The target is a BTB domain-containing protein from Heteroderinae, possibly a single domain of it.

Target sequence: MSKSDSLGGRMKRLLGTGDGADVHFLVEEGDEQELLPAHTQILMASSDVFEAMFRFDARNAKVAGAAGTVKEVKPVEVPDVEVGAFKTMLAFIYADDLRGLNGENAIAVLCAANKYDVDGLVKACVDFPKAKLSNVFIALVQARFLGKE

Starting minibinder sequence: MRREELERLAEELMREIREILRVFRRIGNPKGVMELFKYMFYELGDETGGDPEAREFVEILEEFVEEELEEFAEDHEDESFRRFLEAFRRRRQ

Structure prediction before any mutation:
């Protein structure tokens, strides 16, 4: 696979291939679920929630290794977050990529971004309800003025 | 439009506003609420000042929104939000 000449493109390919992933998320909503590979160092750099989560897990893994116990690595469960919204959040974290964000999913993505304290994505998500309300407001005003041109 | 029709239109918009506020209340994001309603009322609303019917619609909508913002302020103590709500009330006087 050819490498992109942009850092963002390379980071998105890393996310897509999962090469070197050290964590997996089990993302479930309703009857939809998906296992998503990710990279804790990247997540921790972008989110205090992920930082706290993985700092604690690293400490626990060190203690378990010292005791000589090998435990099966379990995926991190992500209940009540839409799979598409979680993927959109990951694309933003890895590459500042908002191309998956739209008016139909903005609320779902906002919930994901807030759960994991991804402040830049929260701000981007708020722009959609702002635009929706302003468009409805402007359309009402213009419709009322059609006879006054 | 008669006032009753303007109130009906405002209630339709309020259904979407209440849904958005429910999310922001759950996640505790007063800054997002302030940004949304500053843009809507202080920028877009001010542009309707030349038409009495549009102004009446905005005033009805502000009345409905103020009730929701008061509930939001009770659930989320935030100094910037409190000052925003006070300014919002004074604007309507």
């Amino acid at each position: 696979m050819s490498k992109s000449d942009s850092l963002g493109g390379r980071m998105k390919r890393l996310l897509g291939t999962g090469d070197g992933a050290d964590v997996h998320f089990l993302v479930e909503e309703g009857d939809e679920q998906e296992l998503l590979p990710a990279h804790t160092q990247i997540l921790m750099a972008s989110s205090d929630v992920f930082e706290a989560m993985f700092r604690f897990d690293a400490r626990n893994a060190k203690v378990a290794g010292a005791a000589g116990t090998v435990k099966e690595v379990k995926p991190v469960e992500v209940p009540d977050v839409e799979v598409g919204a979680f993927k959109t959040m990951l694309a933003f974290i890895y590459a500042d990529d908002l191309r998956g964000l739209n008016g139909e999913n903005a609320i779902a993505v906002l919930c994901a971004a807030n759960k994991y304290d991804v402040d830049g994505l929260v701000k981007a998500c708020v722009d959609f309800p702002k635009a929706k309300l302003s468009n409805v407001f402007i359309a009402l005003v213009q419709a009322r003025f059609l006879g006054k041109e | 439009m008669r006032r009753e029709e303007l109130e009906r239109l405002a209630e339709e918009l309020m259904r979407e506003i209440r849904e958005i506020l429910r999310v922001f209340r759950r996640i505790g994001n007063p800054k997002g609420v302030m940004e949304l309603f500053k843009y809507m009322f202080y920028e877009l609303g001010d542009e309707t000042g030349g038409d009495p019917e549009a102004r009446e619609f905005v005033e009805i909508l502000e009345e409905f929104v103020e009730e929701e913002l008061e509930e939001f302020a009770e659930d989320h103590e935030d100094e910037s939000f409190r000052r925003f709500l006070e300014a919002f009330r004074r604007r309507r006087q």

All structures and binding outcomes described here came from computational prediction, and none was measured.

## Step 1: T48R and E53D

The binder's Thr48, in helix 3, rested against the target's Val141, while Glu53 in helix 4 had no consistent partner. With both replaced, the variant underperformed the starting design in silico and was dropped. It could not be placed reliably on the target. A long, charged arginine may suit the Val141 surface poorly, but the two replacements were not tested separately.

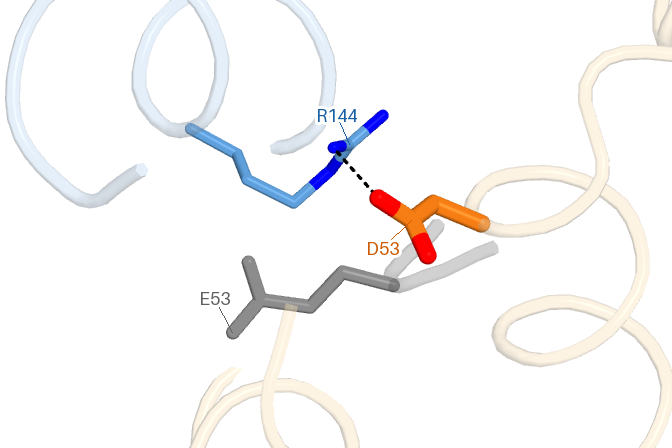
E53D near the target's Arg144, with the old side chain in gray, the new one in orange and target residues in blue. Here and below, any dashes link polar atoms that lie close in one sampled model; the description keeps to bonds found in a majority of the models.

## Step 2: F24M

Phe24, in the binder's first helix, lay against the target's Leu110. Predicted affinity was lower with methionine, so phenylalanine stayed. No dependable binding mode emerged, suggesting that a flexible chain could not stand in for the broad, rigid ring.

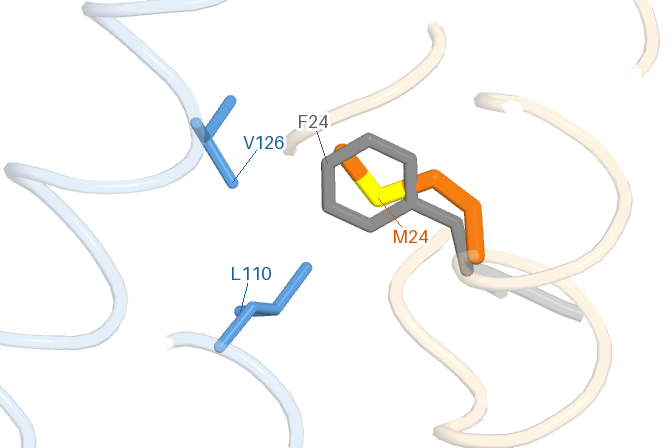
F24M with the target's Leu110 and Val126.

## Step 3: D51P

Asp51, in the binder loop between helices 3 and 4, touched the target's Phe145. The proline variant ranked lower and was discarded. Its position on the target was uncertain, perhaps because proline restricts the backbone and removes an amide hydrogen the turn may need.

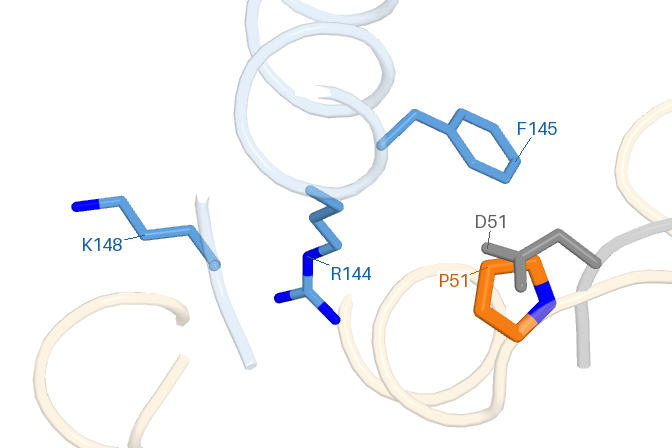
D51P with the target's Arg144, Phe145 and Lys148.

## Step 4: R26E

The binder's Arg26, in helix 1, only grazed the target's Cys111. Reversing its charge left the ranking essentially unchanged, and the starting design was retained. Glu26 found no lasting partner, and binder Leu9 lost contact with target Leu140. Position 26 was probably too peripheral for its charge to matter much.

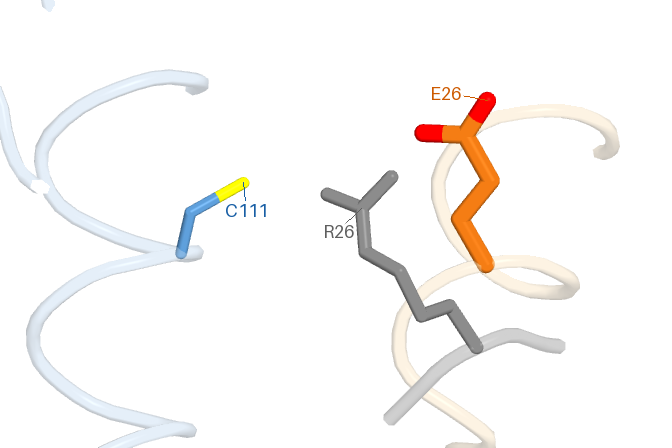
R26E beside the target's Cys111.

## Step 5: D51N

This replacement put an amide in place of the carboxylate of Asp51, the loop residue against the target's Phe145. The variant outperformed the starting design in silico and became the best design so far.

Asn51 hydrogen-bonded to the backbone of Phe145 and touched the target's Leu146. Asparagine keeps the shape of aspartate but can donate a hydrogen bond, which may explain the gain. Farther away, binder Lys31 formed salt bridges with target Asp117 and Asp119, and binder Ile27 gained a backbone hydrogen bond with target Asn114.

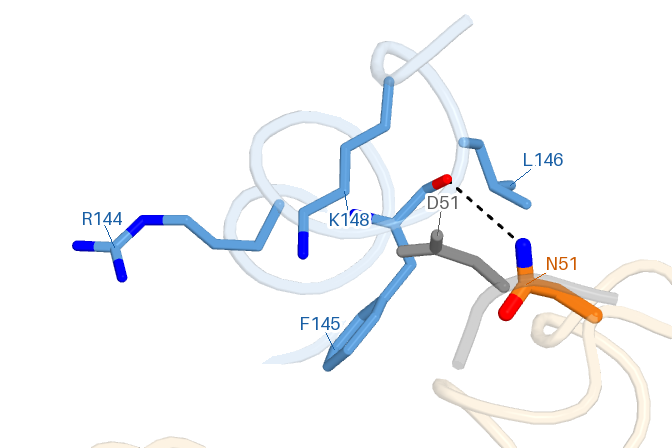
D51N with the target's Arg144, Phe145, Leu146 and Lys148.

## Step 6: L36Y

Leu36, in the binder's second helix, nestled among the target's Val126, Pro129, Lys130 and Leu133. Tyrosine ranked far lower, and leucine was kept. The variant had no convincing docked arrangement, probably because this enclosed, largely nonpolar spot could not accommodate a larger ring with a hydroxyl.

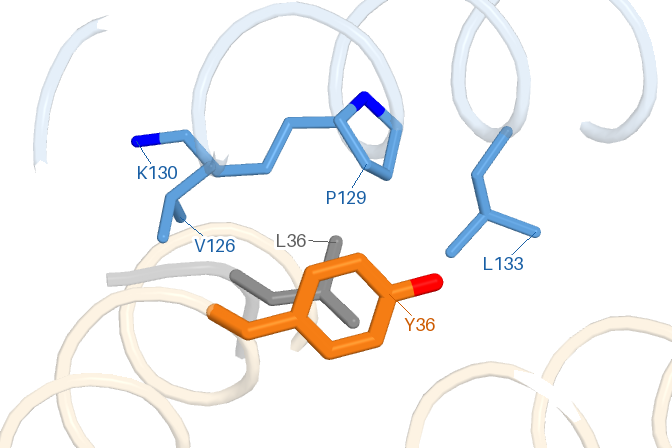
L36Y among the target's Val126, Pro129, Lys130 and Leu133.

## Step 7: Y39E

The binder's loop residue Tyr39 leaned on the target's Lys130. With glutamate there, predicted affinity was higher, and the replacement was carried forward. Glu39 made no persistent target contact, however, and binder Leu36 lost its contact with target Pro129. A negative charge near Lys130 might help at a distance, but the contacts do not explain the gain.

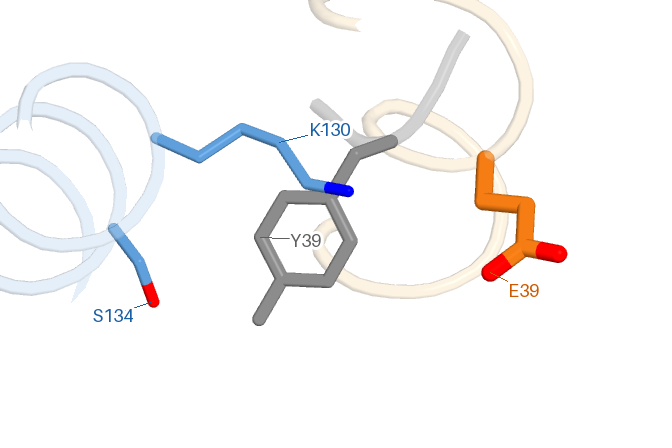
Y39E near the target's Lys130 and Ser134.

## Step 8: E53R and A54W

By this stage, Glu53 and Ala54 in binder helix 4 both touched the target's Phe145. The pair of replacements heavily underperformed the best design so far in silico, and neither was adopted. The prediction gave no trustworthy complex. Tryptophan may have been too bulky for an alanine's space, though the charge reversal could also have been responsible.

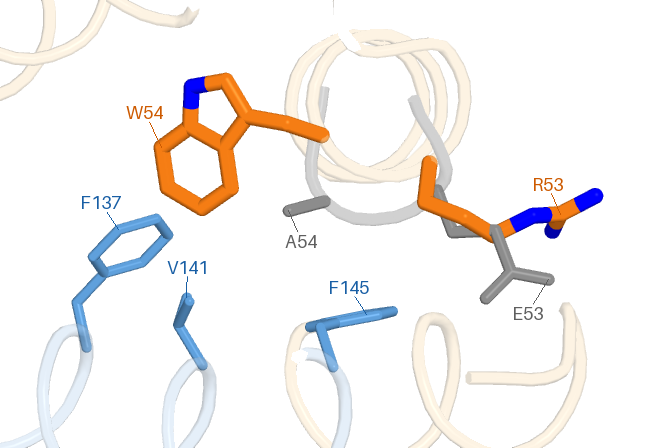
A54W and E53R, with the variant laid onto the earlier design's pose, near the target's Phe137, Val141 and Phe145.

## Step 9: L13Q and I20M

In binder helix 1, Leu13 contacted the target's Val136 and Phe137, and Ile20 contacted Pro129 and Leu133. This variant ranked far higher and took over as the best design so far.

The binder shifted on the target. Gln13 lay against Leu133 and Val136, while Met20 reached Ile107, Leu110, Cys125, Val126 and Pro129. Binder Glu16 and Ile17 also met Pro129, and Leu9 traded target Arg144 for Val136. Binder Met1 and Leu6 left Phe145. The longer, unbranched methionine plausibly filled a hydrophobic hollow beyond isoleucine's reach, but neither replacement can be credited alone.

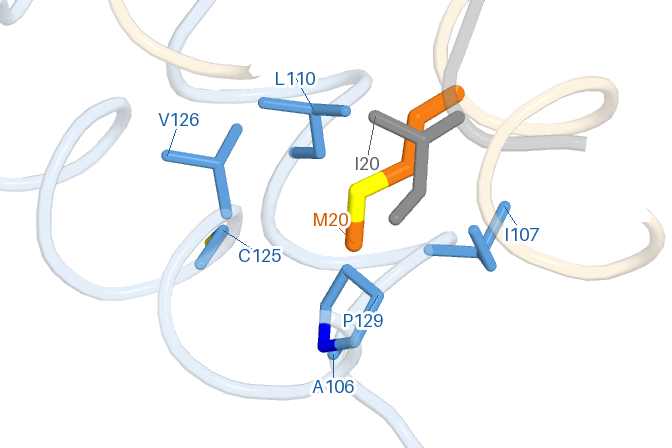
I20M, with the old binder laid onto the new pose, among the target's Ala106, Ile107, Leu110, Cys125, Val126 and Pro129.

## Step 10: I27L

Ile27, late in binder helix 1, touched the target's Lys115. Its isomer leucine outperformed it in silico and was kept. Leu27 contacted both Asn114 and Lys115, and a backbone hydrogen bond appeared between binder Leu36 and target Lys130. Branching one carbon farther from the backbone probably suited both the helix and this surface better.

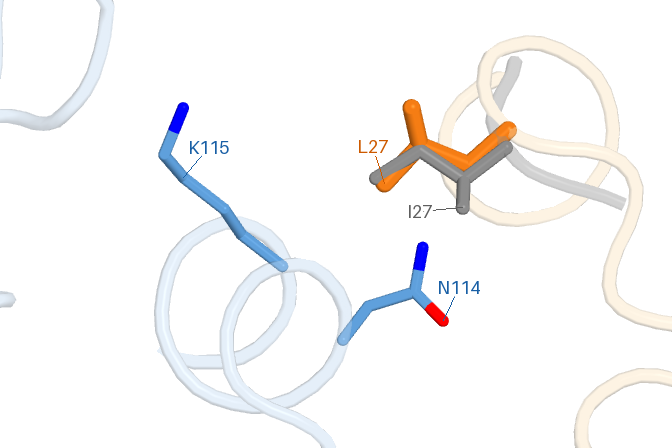
I27L against the target's Asn114 and Lys115.

## Step 11: L27R and N29E

The binder's Leu27 sat against the target's Asn114 and Lys115, and Asn29 in the following loop hydrogen-bonded to Asn114. Predicted affinity was much lower with the two charged residues, so both were rejected. No reliable placement was found. Arginine may have been repelled by Lys115, or glutamate may have broken the hydrogen bond; this step could not distinguish them.

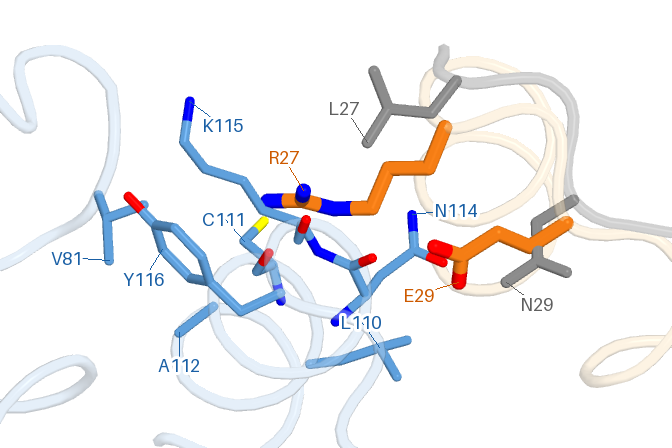
L27R and N29E, with the variant laid onto the earlier design's pose, near target residues including Leu110, Cys111, Asn114 and Lys115.

## Step 12: E19N

Glu19, in binder helix 1, rested on the target's Ile107. The asparagine variant ranked far lower and was set aside. Asn19 still touched Ile107, but binder Ile17 lost target Pro129, and the backbone hydrogen bond between binder Leu36 and target Lys130 disappeared. Asparagine's weaker helix preference may have unsettled the fit, although the contacts account only partly for so large a drop.

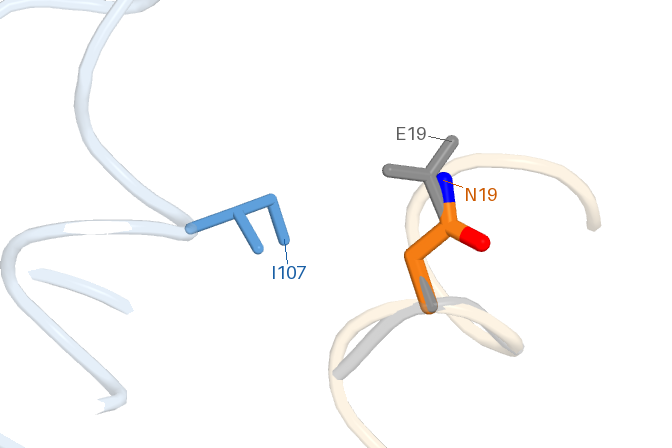
E19N beside the target's Ile107.

## Step 13: K31R

Lys31, in binder helix 2, formed salt bridges with the target's Asp117 and Asp119. Arginine performed about equally in silico, and lysine remained. Both bridges survived, suggesting that the positive charge mattered more than which side chain supplied it.

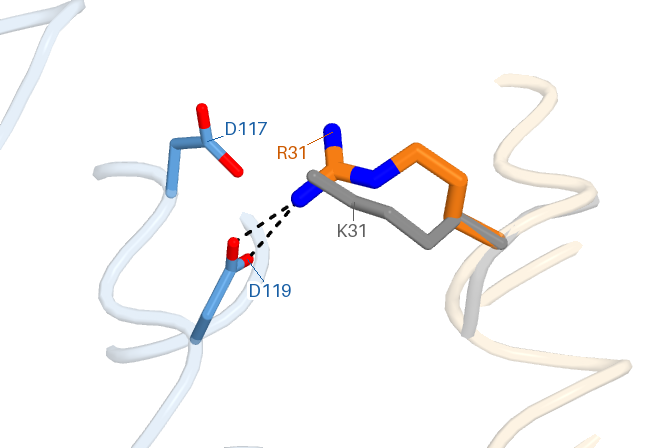
K31R with the target's Asp117 and Asp119.

## Step 14: E16R and L44F

Glu16 in binder helix 1 touched the target's Pro129 and formed a salt bridge with Lys132, while Leu44 in helix 3 contacted Leu133 and Phe137. Together the replacements ranked far below the best design so far and were abandoned. The binder had no well-defined position. Arg16 would put like charges together and Phe44 could crowd its neighbors, so either might have caused the loss.

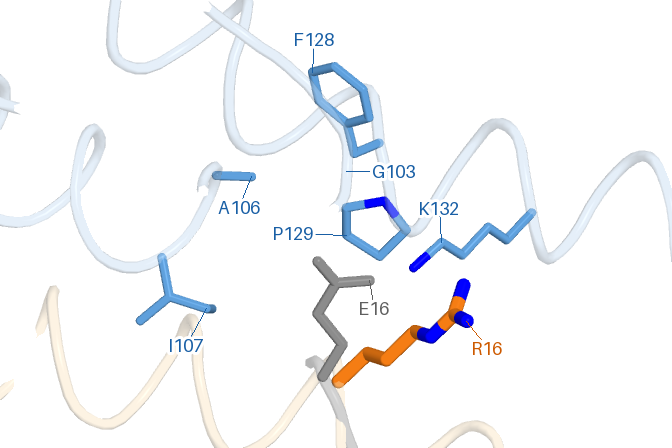
E16R, with the variant laid onto the earlier design's pose, near target residues including Ile107, Phe128, Pro129 and Lys132.

## Step 15: F37P

Phe37, in binder helix 2, merely brushed the target's Lys130. With proline, predicted affinity was much lower, and phenylalanine stayed.

Pro37 had no stable target contact. Binder Met40 gained contacts with target Pro129 and Lys130, and Phe41 with Leu133. Meanwhile binder Glu16 and Ile17 lost Pro129, and Val23 lost its backbone hydrogen bond with target Asn114. Proline probably distorted the helix, or removed a ring that supported the binder's own fold.

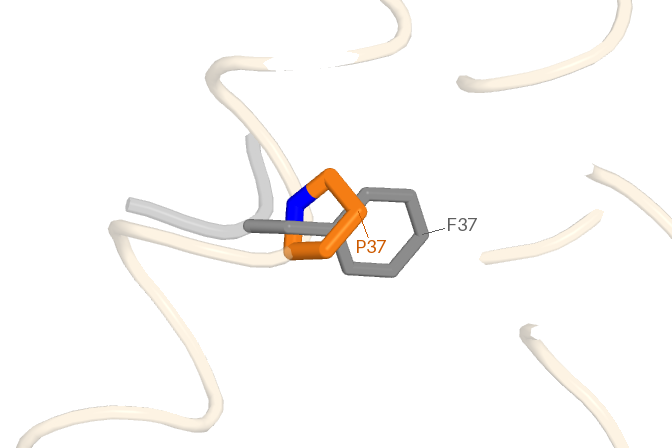
F37P, with no target residue close enough to be drawn.

## The final design and what the target wants

The best design overall came from step 10 and carried L13Q, I20M, I27L, Y39E and D51N. It ranked far higher than the start, with a confidently predicted interface.

Final sequence: MRREELERLAEEQMREIREMLRVFRRLGNPKGVMELFKEMFYELGDETGGNPEAREFVEILEEFVEEELEEFAEDHEDESFRRFLEAFRRRRQ

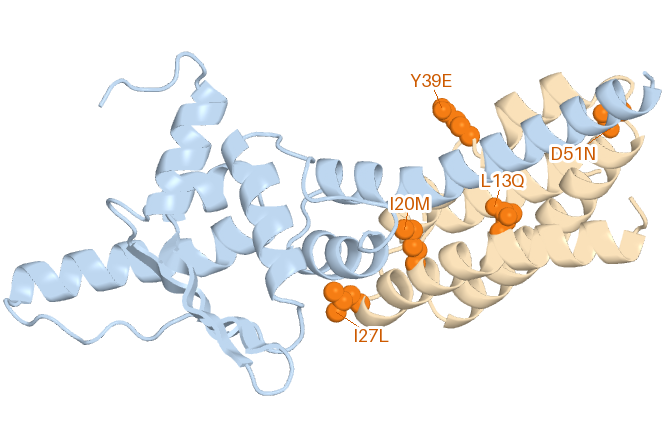
The final complex, with the target in pale blue, the binder in pale orange and side chains that differ from the start as orange spheres.

The predictions favor a hydrophobic center of well-fitted side chains. The binder's Met20, Phe24 and Leu36 covered the target surface around Leu110 and Val126, with a flexible chain at 20, a ring at 24 and leucine rather than tyrosine at 36. Binder Leu9, Leu44, Phe57, Val58 and Leu61 covered a second patch formed by target Leu133, Val136, Phe137 and Leu140, though none was tested alone.

At the edges, they favor leucine at binder position 27, glutamate at 19 and 39, and asparagine at 51, which ended up against target Arg144. The modelled interface also paired a positive residue at binder position 31 with target Asp117 and Asp119, Glu16 with target Lys132, and Asn29 with target Asn114.

The predictions argue against proline at binder positions 37 and 51. Less certainly, since these replacements came in pairs, they disfavor larger aromatics at 44 and 54 and arginine at 16, 27 and 48.